# Nanobody design review: DUF4286 domain-containing protein from Capnocytophaga

Target sequence: MYIYNLTSVVSIEVQKQWLDWLKNEYALSIKNKGQIDEIRVFKILNLEKEHTYAIHHQTSSPQNLMSFIQEDIPKIQAECFRKFSDKVLMFGTELKEIEL

Starting nanobody, numbered sequentially along the chain: QVQLQESGGGLVQAGGSLRLSCAASGYDVHEIYTAWYRQAPGKEREFVAAIRWNGIPFYADSVKGRFTISRDNAKNTVYLQMNSLKPEDTAVYYCAARLLSGGRVYTYWGQGTQVTVSS

Backbone model:
Amino acid sequence: MYIYNLTSVVSIEVQKQWLDWLKNEYALSIKNKGQIDEIRVFKILNLEKEHTYAIHHQTSSPQNLMSFIQEDIPKIQAECFRKFSDKVLMFGTELKEIEL
Amino acid sequence: QVQLQESGGGLVQAGGSLRLSCAASGYDVHEIYTAWYRQAPGKEREFVAAIRWNGIPFYADSVKGRFTISRDNAKNTVYLQMNSLKPEDTAVYYCAARLLSGGRVYTYWGQGTQVTVSS
């Protein structure tokens, strides 16, 4: 199992528009390309003033993960910046599941 | 701790060029944003350009095509190459580092460097 995580710090003034973009455009666009099997969005708890989310992009294929990182992540960053400027900051982390 | 030192500001004729430098110390986190902001007298601070560790730059529309942000990892320094300067680019330019820790962004500012573009 592989996950590309985008931690997204979202200003309150664009939070509603950003969540609408995720729900209505973002998730569908990525899943339609077939590289990512599942998308899950989590809000980070116990932050008093920050609105921070983790977006998990899940795939079982390391080739699909690499293609997503090389082809889609730059487009996602550009689109997010175009819509929200510096009011949404994204930080990426690649994850591999470790079986216990 | 985290320190940012800007340099390279000055007086320049319209159409000219300047290169700003932001030398950083006290951090080397891969996931930080390093950005330039500017503030003209009586105006709010505005975004100019940013670069992440992976080298992808972002620009405000007002400077796109004229300004180039870059990074020298060996010198831990971020540059702003400003070409085709206009009087409206006159401002104090600030370097900023934005670090993610524990789901929060911490922002550190330099002291600012003055850029003055005369017609």

All structures and binding outcomes here are computed predictions, not measurements.

## Arg52Tyr + Ile56Leu

Predicted binding improves greatly after Arg52Tyr + Ile56Leu, and this variant becomes the running best. In the binder's CDR2, position 52 only grazes the target with either side chain, and Leu56 rests on target Pro74 as isoleucine does. The gain shows up at binder Trp53, which now packs against target Leu6, Gln77 and Met90. The pair may help this large ring settle, but their contributions cannot be separated.

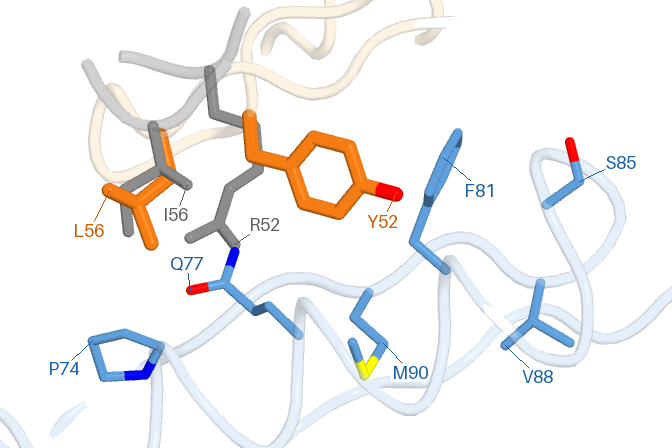
Arg52Tyr + Ile56Leu, with old side chains gray, new ones orange and target residues, including Pro74, Gln77 and Phe81, blue. The close-ups each come from a single predicted structure, whose polar contacts are dashed; a bond that most other predictions lack is treated as absent in the text.

## Trp53Val + Arg104Asp + Val105Arg

Introduce Trp53Val + Arg104Asp + Val105Arg and the result is a steep decline in predicted binding. Valine loses all of Trp53's packing. In CDR3, Asp104 leaves target Leu47 and Glu50, plausibly repelled by that acidic loop. Arg105 brings charge to a hydrophobic patch, keeping target Val9 but losing Leu89 and Phe91, and the binder shifts on the target.

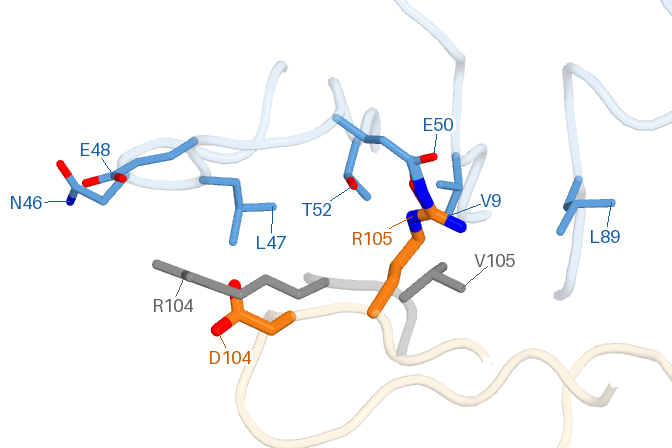
Arg104Asp + Val105Arg with target Val9, Leu47, Glu48, Glu50 and Leu89.

## Asn54Tyr + Val105Ala

Here Asn54Tyr + Val105Ala sharply lowers predicted binding. Binder Tyr54 keeps a hydrogen bond to target Gln77 and adds packing, but neighboring Trp53 loses target Leu6, Met90 and Phe91. The short Ala105 reaches only target Val9. Thinner hydrophobic contact in both loops probably outweighs what tyrosine adds.

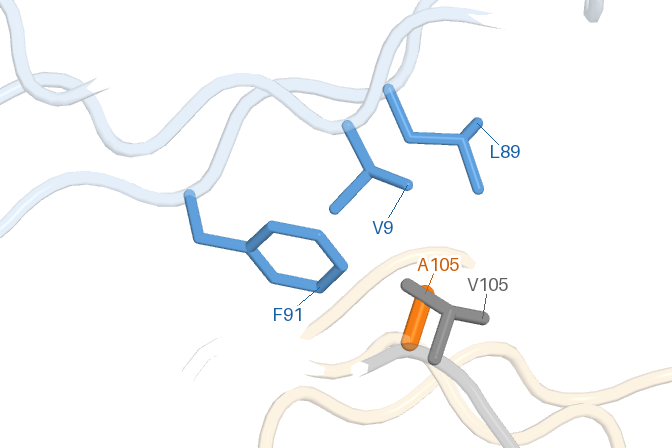
Val105Ala with target Val9, Leu89 and Phe91.

## Phe58Pro + Gly103Glu

The binder is altered by Phe58Pro + Gly103Glu, and its modelled grip loosens considerably. Binder Phe58 spans Gln77, Ala78 and Phe81 on the target helix, whereas proline meets only the last. Glu103 touches target Ile44 but gives up glycine's backbone hydrogen bond to target Thr52. Either loss could be responsible.

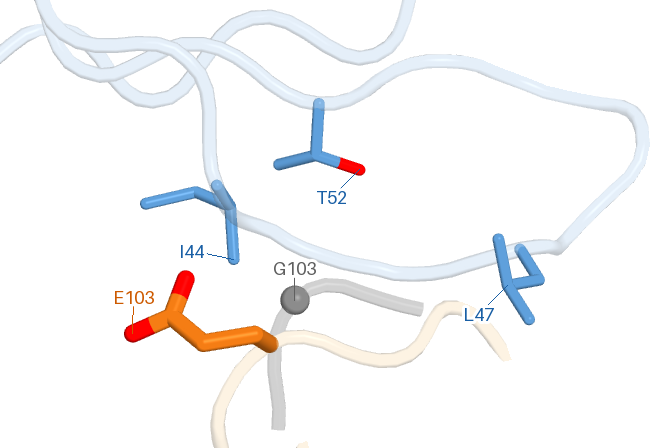
Gly103Glu with target Ile44, Leu47 and Thr52.

## Trp53Leu + Val105Leu

The Trp53Leu + Val105Leu variant is predicted to bind about as well as the running best and is not kept. Of tryptophan's partners, Leu53 retains only target Phe91. Leu105 covers the same patch as valine, and binder Arg104 gains a hydrogen bond to the backbone of target Asn46. A gain in CDR3 may offset a loss in CDR2.

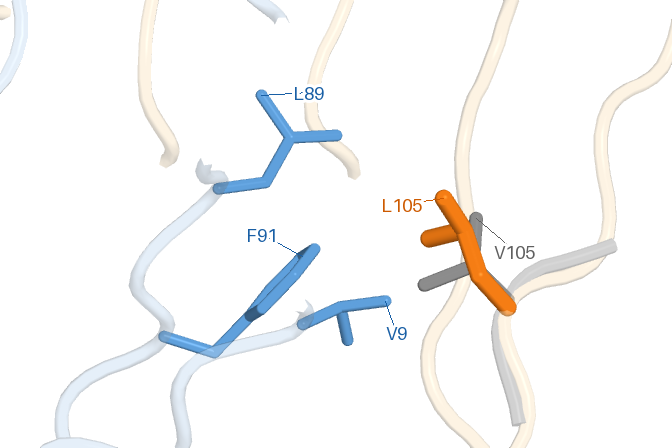
Val105Leu with target Val9, Leu89 and Phe91.

## Tyr52Phe + Leu56Gln + Tyr59Trp

With Tyr52Phe + Leu56Gln + Tyr59Trp, modelled binding appears diminished. Binder positions 52 and 59 still only brush the target, while Gln56 keeps target Pro74 and adds Gln77. These contacts do not explain the decline.

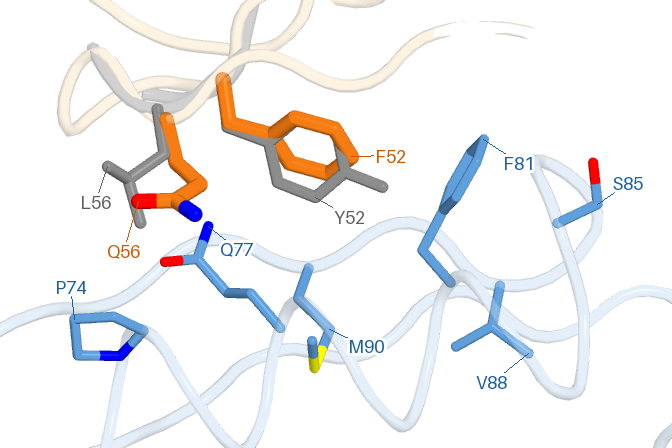
Tyr52Phe + Leu56Gln with target Pro74, Gln77, Phe81 and Met90.

## Tyr52Met + Trp53Leu

Predicted binding deteriorates after Tyr52Met + Trp53Leu. Neither new side chain makes lasting contact, so tryptophan's bridge between the target's helix and strands disappears. A salt bridge from binder Arg98 to target Asp86 forms but apparently cannot compensate.

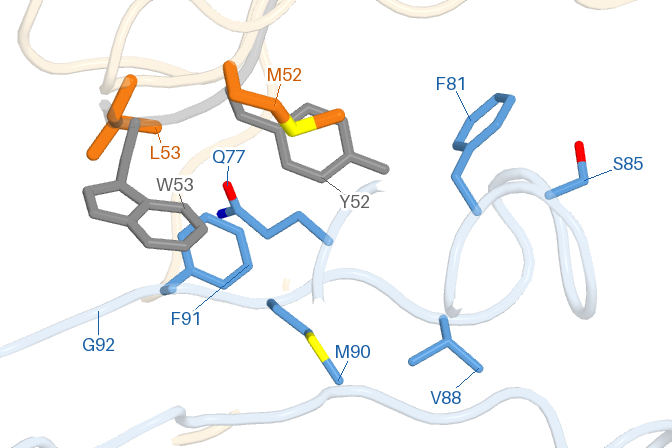
Tyr52Met + Trp53Leu with target Gln77, Phe81, Met90 and Phe91.

## Asn54Leu + Phe58Thr + Gly103Phe

Introducing Asn54Leu + Phe58Thr + Gly103Phe brings a decline in predicted binding. Binder Leu54 trades the hydrogen bond to target Gln77 for contact with Ile73, and Thr58 keeps only target Phe81. Phe103 preserves the backbone bond and adds target Ile44 and Leu47, so the weaker hold on the helix seems the likelier cause.

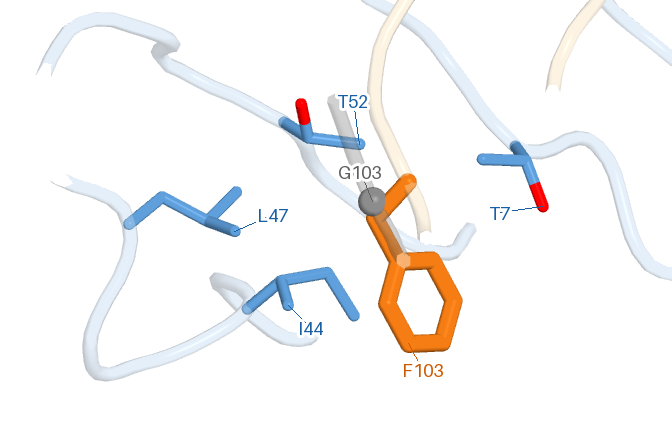
Gly103Phe with target Thr7, Ile44, Leu47 and Thr52.

## Asn54Ala

On its own, Asn54Ala lowers predicted binding. Alanine cannot make the side-chain hydrogen bond to target Gln77, and binder Trp53 also loses target Leu6, Gln77 and Met90. Asparagine thus seems both to engage the helix and to help position its neighbor.

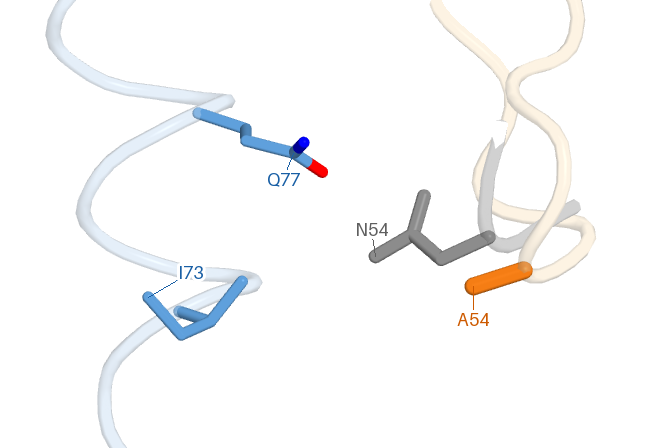
Asn54Ala with target Ile73 and Gln77.

## Asn54Thr + Val105Trp

The binder takes on Asn54Thr + Val105Trp, and its predicted grip becomes much looser. Thr54 still hydrogen-bonds to target Gln77. Trp105 loses target Leu89, while binder Leu100 and Arg104 stop packing against target Phe91 and Glu50, respectively. This suggests that the bulky ring disturbs CDR3, though threonine may contribute.

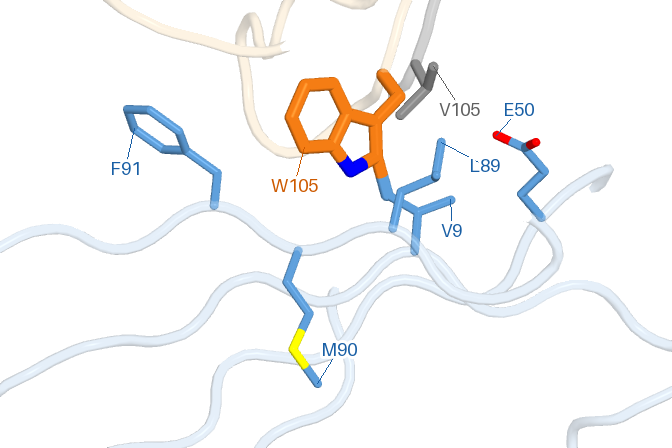
Val105Trp with target Val9, Glu50, Leu89 and Phe91.

## Tyr33Arg

The Tyr33Arg variant is expected to bind about as well as the running best, which stays unchanged. This CDR1 position keeps target Leu89 and exchanges contact with target Phe91 for a salt bridge to Asp86, apparently an even trade.

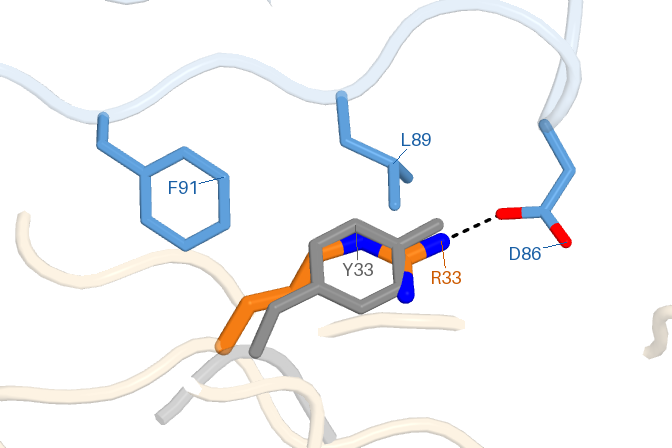
Tyr33Arg with target Asp86, Leu89 and Phe91.

## Arg98Lys

In the presence of Arg98Lys, modelled binding appears enhanced, and the change is carried forward. Both positively charged side chains lie against target Leu89 from CDR3, and binder Val105 loses contact with target Phe91. The contacts leave this gain unexplained.

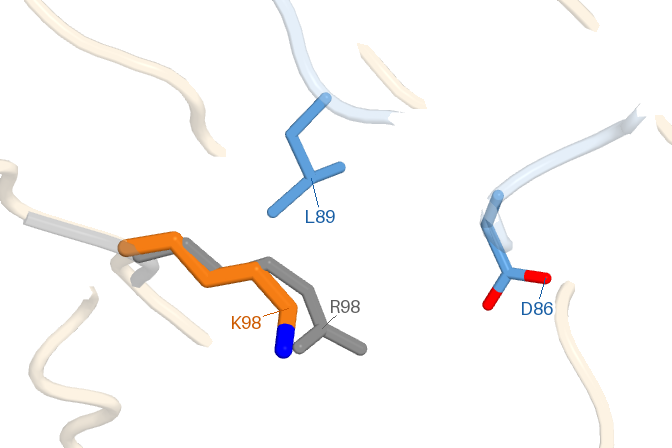
Arg98Lys with target Asp86 and Leu89.

## His30Ser + Tyr33Ile + Val105Leu

Predicted binding improves after His30Ser + Tyr33Ile + Val105Leu, and all three join the running best. Binder position 30 stays out of lasting contact, and Ile33 meets target Leu89 and Phe91 as tyrosine does. Leu105 recovers target Phe91 and adds a backbone hydrogen bond to target Glu50, while binder Arg104 bonds to the backbone of target Asn46. That last bond appears in both Leu105 variants, which hints that leucine seats CDR3 better, although it is never tested alone.

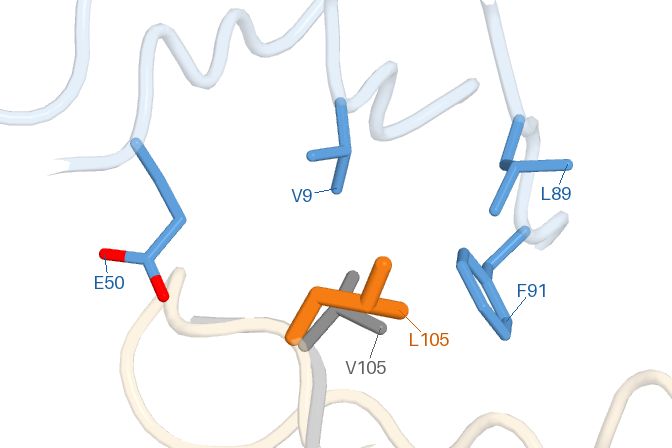
Val105Leu with target Val9, Glu50, Leu89 and Phe91.

## Tyr52His + Tyr59Asn + Gly103Ala

Introduce Tyr52His + Tyr59Asn + Gly103Ala and predicted binding declines. His52 gains a hydrogen bond to target Gln77, Asn59 remains marginal, and Ala103 adds target Ile44 and Leu47. The cost may be indirect: CDR3 loses its new hydrogen bonds to target Asn46 and Glu50, despite gaining a salt bridge to the latter, and binder Trp53 leaves target Leu6.

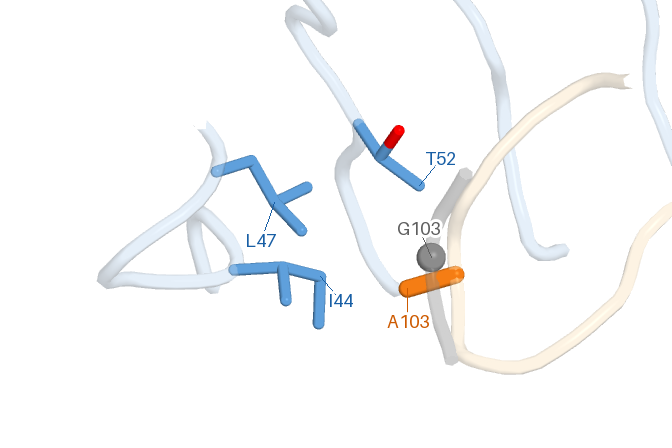
Gly103Ala with target Ile44, Leu47 and Thr52.

## Leu56Phe + Leu100Ile + Gly103Tyr

Here Leu56Phe + Leu100Ile + Gly103Tyr lowers predicted binding. Ile100 retains target Thr7 and Phe91, and Tyr103 adds target Ile44. However, Phe56 loses the contact leucine now makes with target Gln77, binder Trp53 loses target Leu6 and Gln77, and the bond to target Asn46 breaks. Larger rings may be displacing useful neighbors.

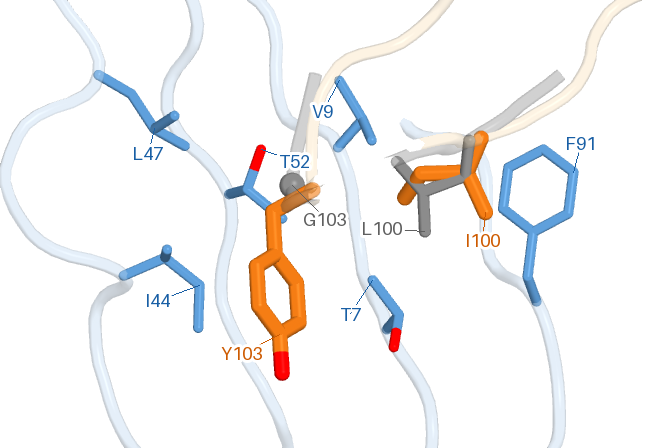
Leu100Ile + Gly103Tyr with target Thr7, Ile44, Thr52 and Phe91.

## Asn54Ile + Tyr59Ser + Leu100Phe

Altering the binder by Asn54Ile + Tyr59Ser + Leu100Phe greatly loosens its modelled grip. Ile54 forfeits the hydrogen bond to target Gln77, while Ser59 still skims target Phe81. Phe100 reaches further, to target Val9, Ile44 and Thr52, but the backbone bond of binder Gly103 moves from target Thr52 to Asn46. Extra packing seemingly does not repay the disrupted hydrogen bonds.

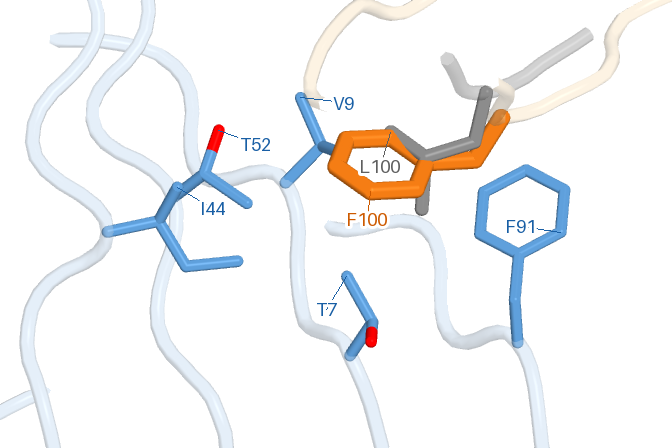
Leu100Phe with target Thr7, Val9, Ile44, Thr52 and Phe91.

## Asp28Pro

The Asp28Pro variant is predicted to bind much like the running best and is not retained. Neither residue at this CDR1 position engages the target consistently, which fits the neutral result.

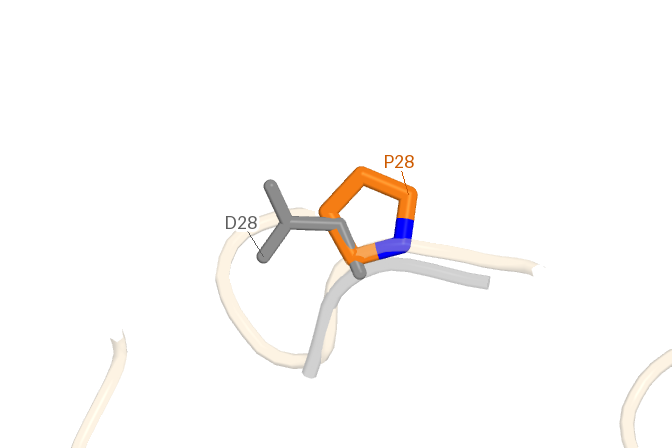
Asp28Pro, with no target residue near enough to draw.

## Phe58Ile + Tyr59Met + Gly103Ile

With Phe58Ile + Tyr59Met + Gly103Ile, predicted binding appears strongly diminished. Ile58 loses target Gln77 and Ala78, and Met59 loses a faint contact with target Phe81. Ile103 meets target Ile44 and Leu47 but lacks the backbone bond to Thr52. The losses echo Phe58Pro + Gly103Glu, suggesting a shared cause.

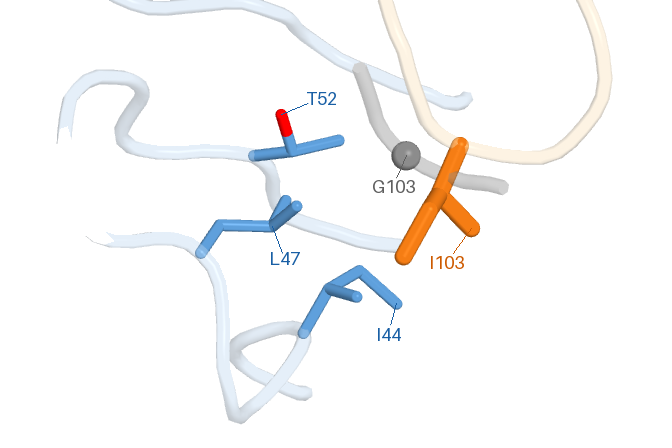
Gly103Ile with target Ile44, Leu47 and Thr52.

## Phe58Asn + Leu100Trp + Arg104Asn

Predicted binding deteriorates markedly after Phe58Asn + Leu100Trp + Arg104Asn. Asn58 holds only target Phe81. The short, neutral Asn104 merely brushes target Leu47, giving up arginine's salt bridge to target Glu48 and hydrogen bond to Asn46. Trp100 packs broadly but, as with phenylalanine there, binder Gly103 loses its bond to target Thr52, possibly through crowding.

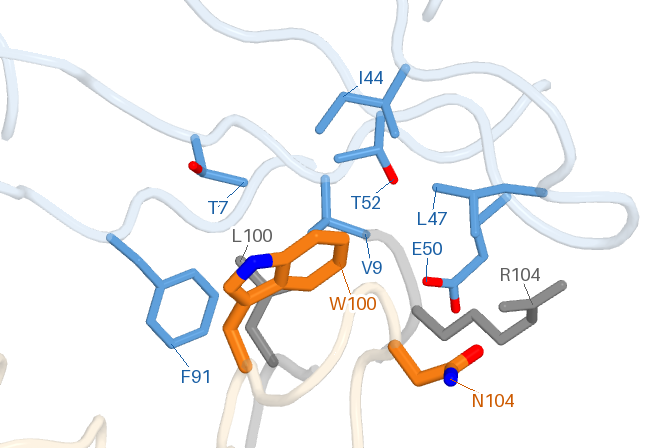
Leu100Trp + Arg104Asn with target Thr7, Leu47, Glu50, Thr52 and Phe91.

## Final design: His30Ser + Tyr33Ile + Arg52Tyr + Ile56Leu + Arg98Lys + Val105Leu

The best design overall carries these six changes. It is predicted to bind far better than the starting nanobody, and its interface is modelled with confidence.

Final sequence: QVQLQESGGGLVQAGGSLRLSCAASGYDVSEIITAWYRQAPGKEREFVAAIYWNGLPFYADSVKGRFTISRDNAKNTVYLQMNSLKPEDTAVYYCAAKLLSGGRLYTYWGQGTQVTVSS

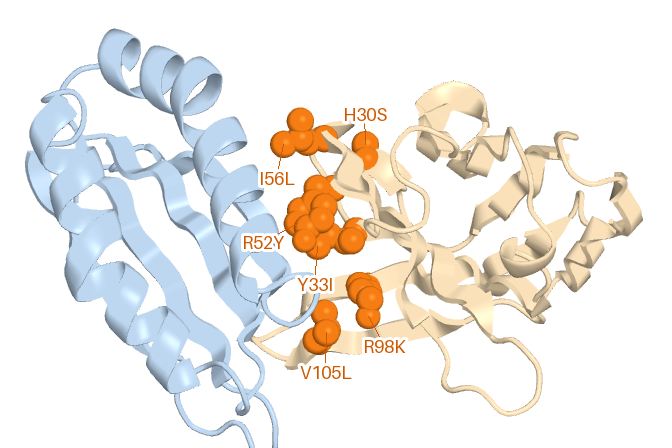
The final complex, with the target pale blue, the binder pale orange and side chains that differ from the start as orange spheres.

Around the target helix, the predictions favor a CDR2 with a large aromatic at Trp53, a compact hydrogen-bonding residue at Asn54 facing target Gln77, and a ring at Phe58 spanning target Gln77 to Phe81. Binder Tyr52 and Leu56 are favored as a pair. Framework Tyr37 and Phe47 engage the target around Asp86 and Phe81 but remain untested.

Over the strands bearing target Thr7, Val9, Leu89 and Phe91, they favor medium aliphatic side chains, as in binder Ile33, Leu100 and Leu105, with lysine preferred to arginine at 98. Nearby, they favor binder Gly103 with its backbone bonded to target Thr52, and a long, positive Arg104 against the acidic loop.

The predictions argue against removing the polar group at binder position 54, losing the ring at 58, placing aromatics at 100, adding a side chain at 103, removing the positive charge at 104, or making 105 tiny, charged or very bulky. Except at 54, these cautions rest on combined changes. Added contacts repeatedly fail to improve predicted binding when existing packing and hydrogen bonds are lost along the way.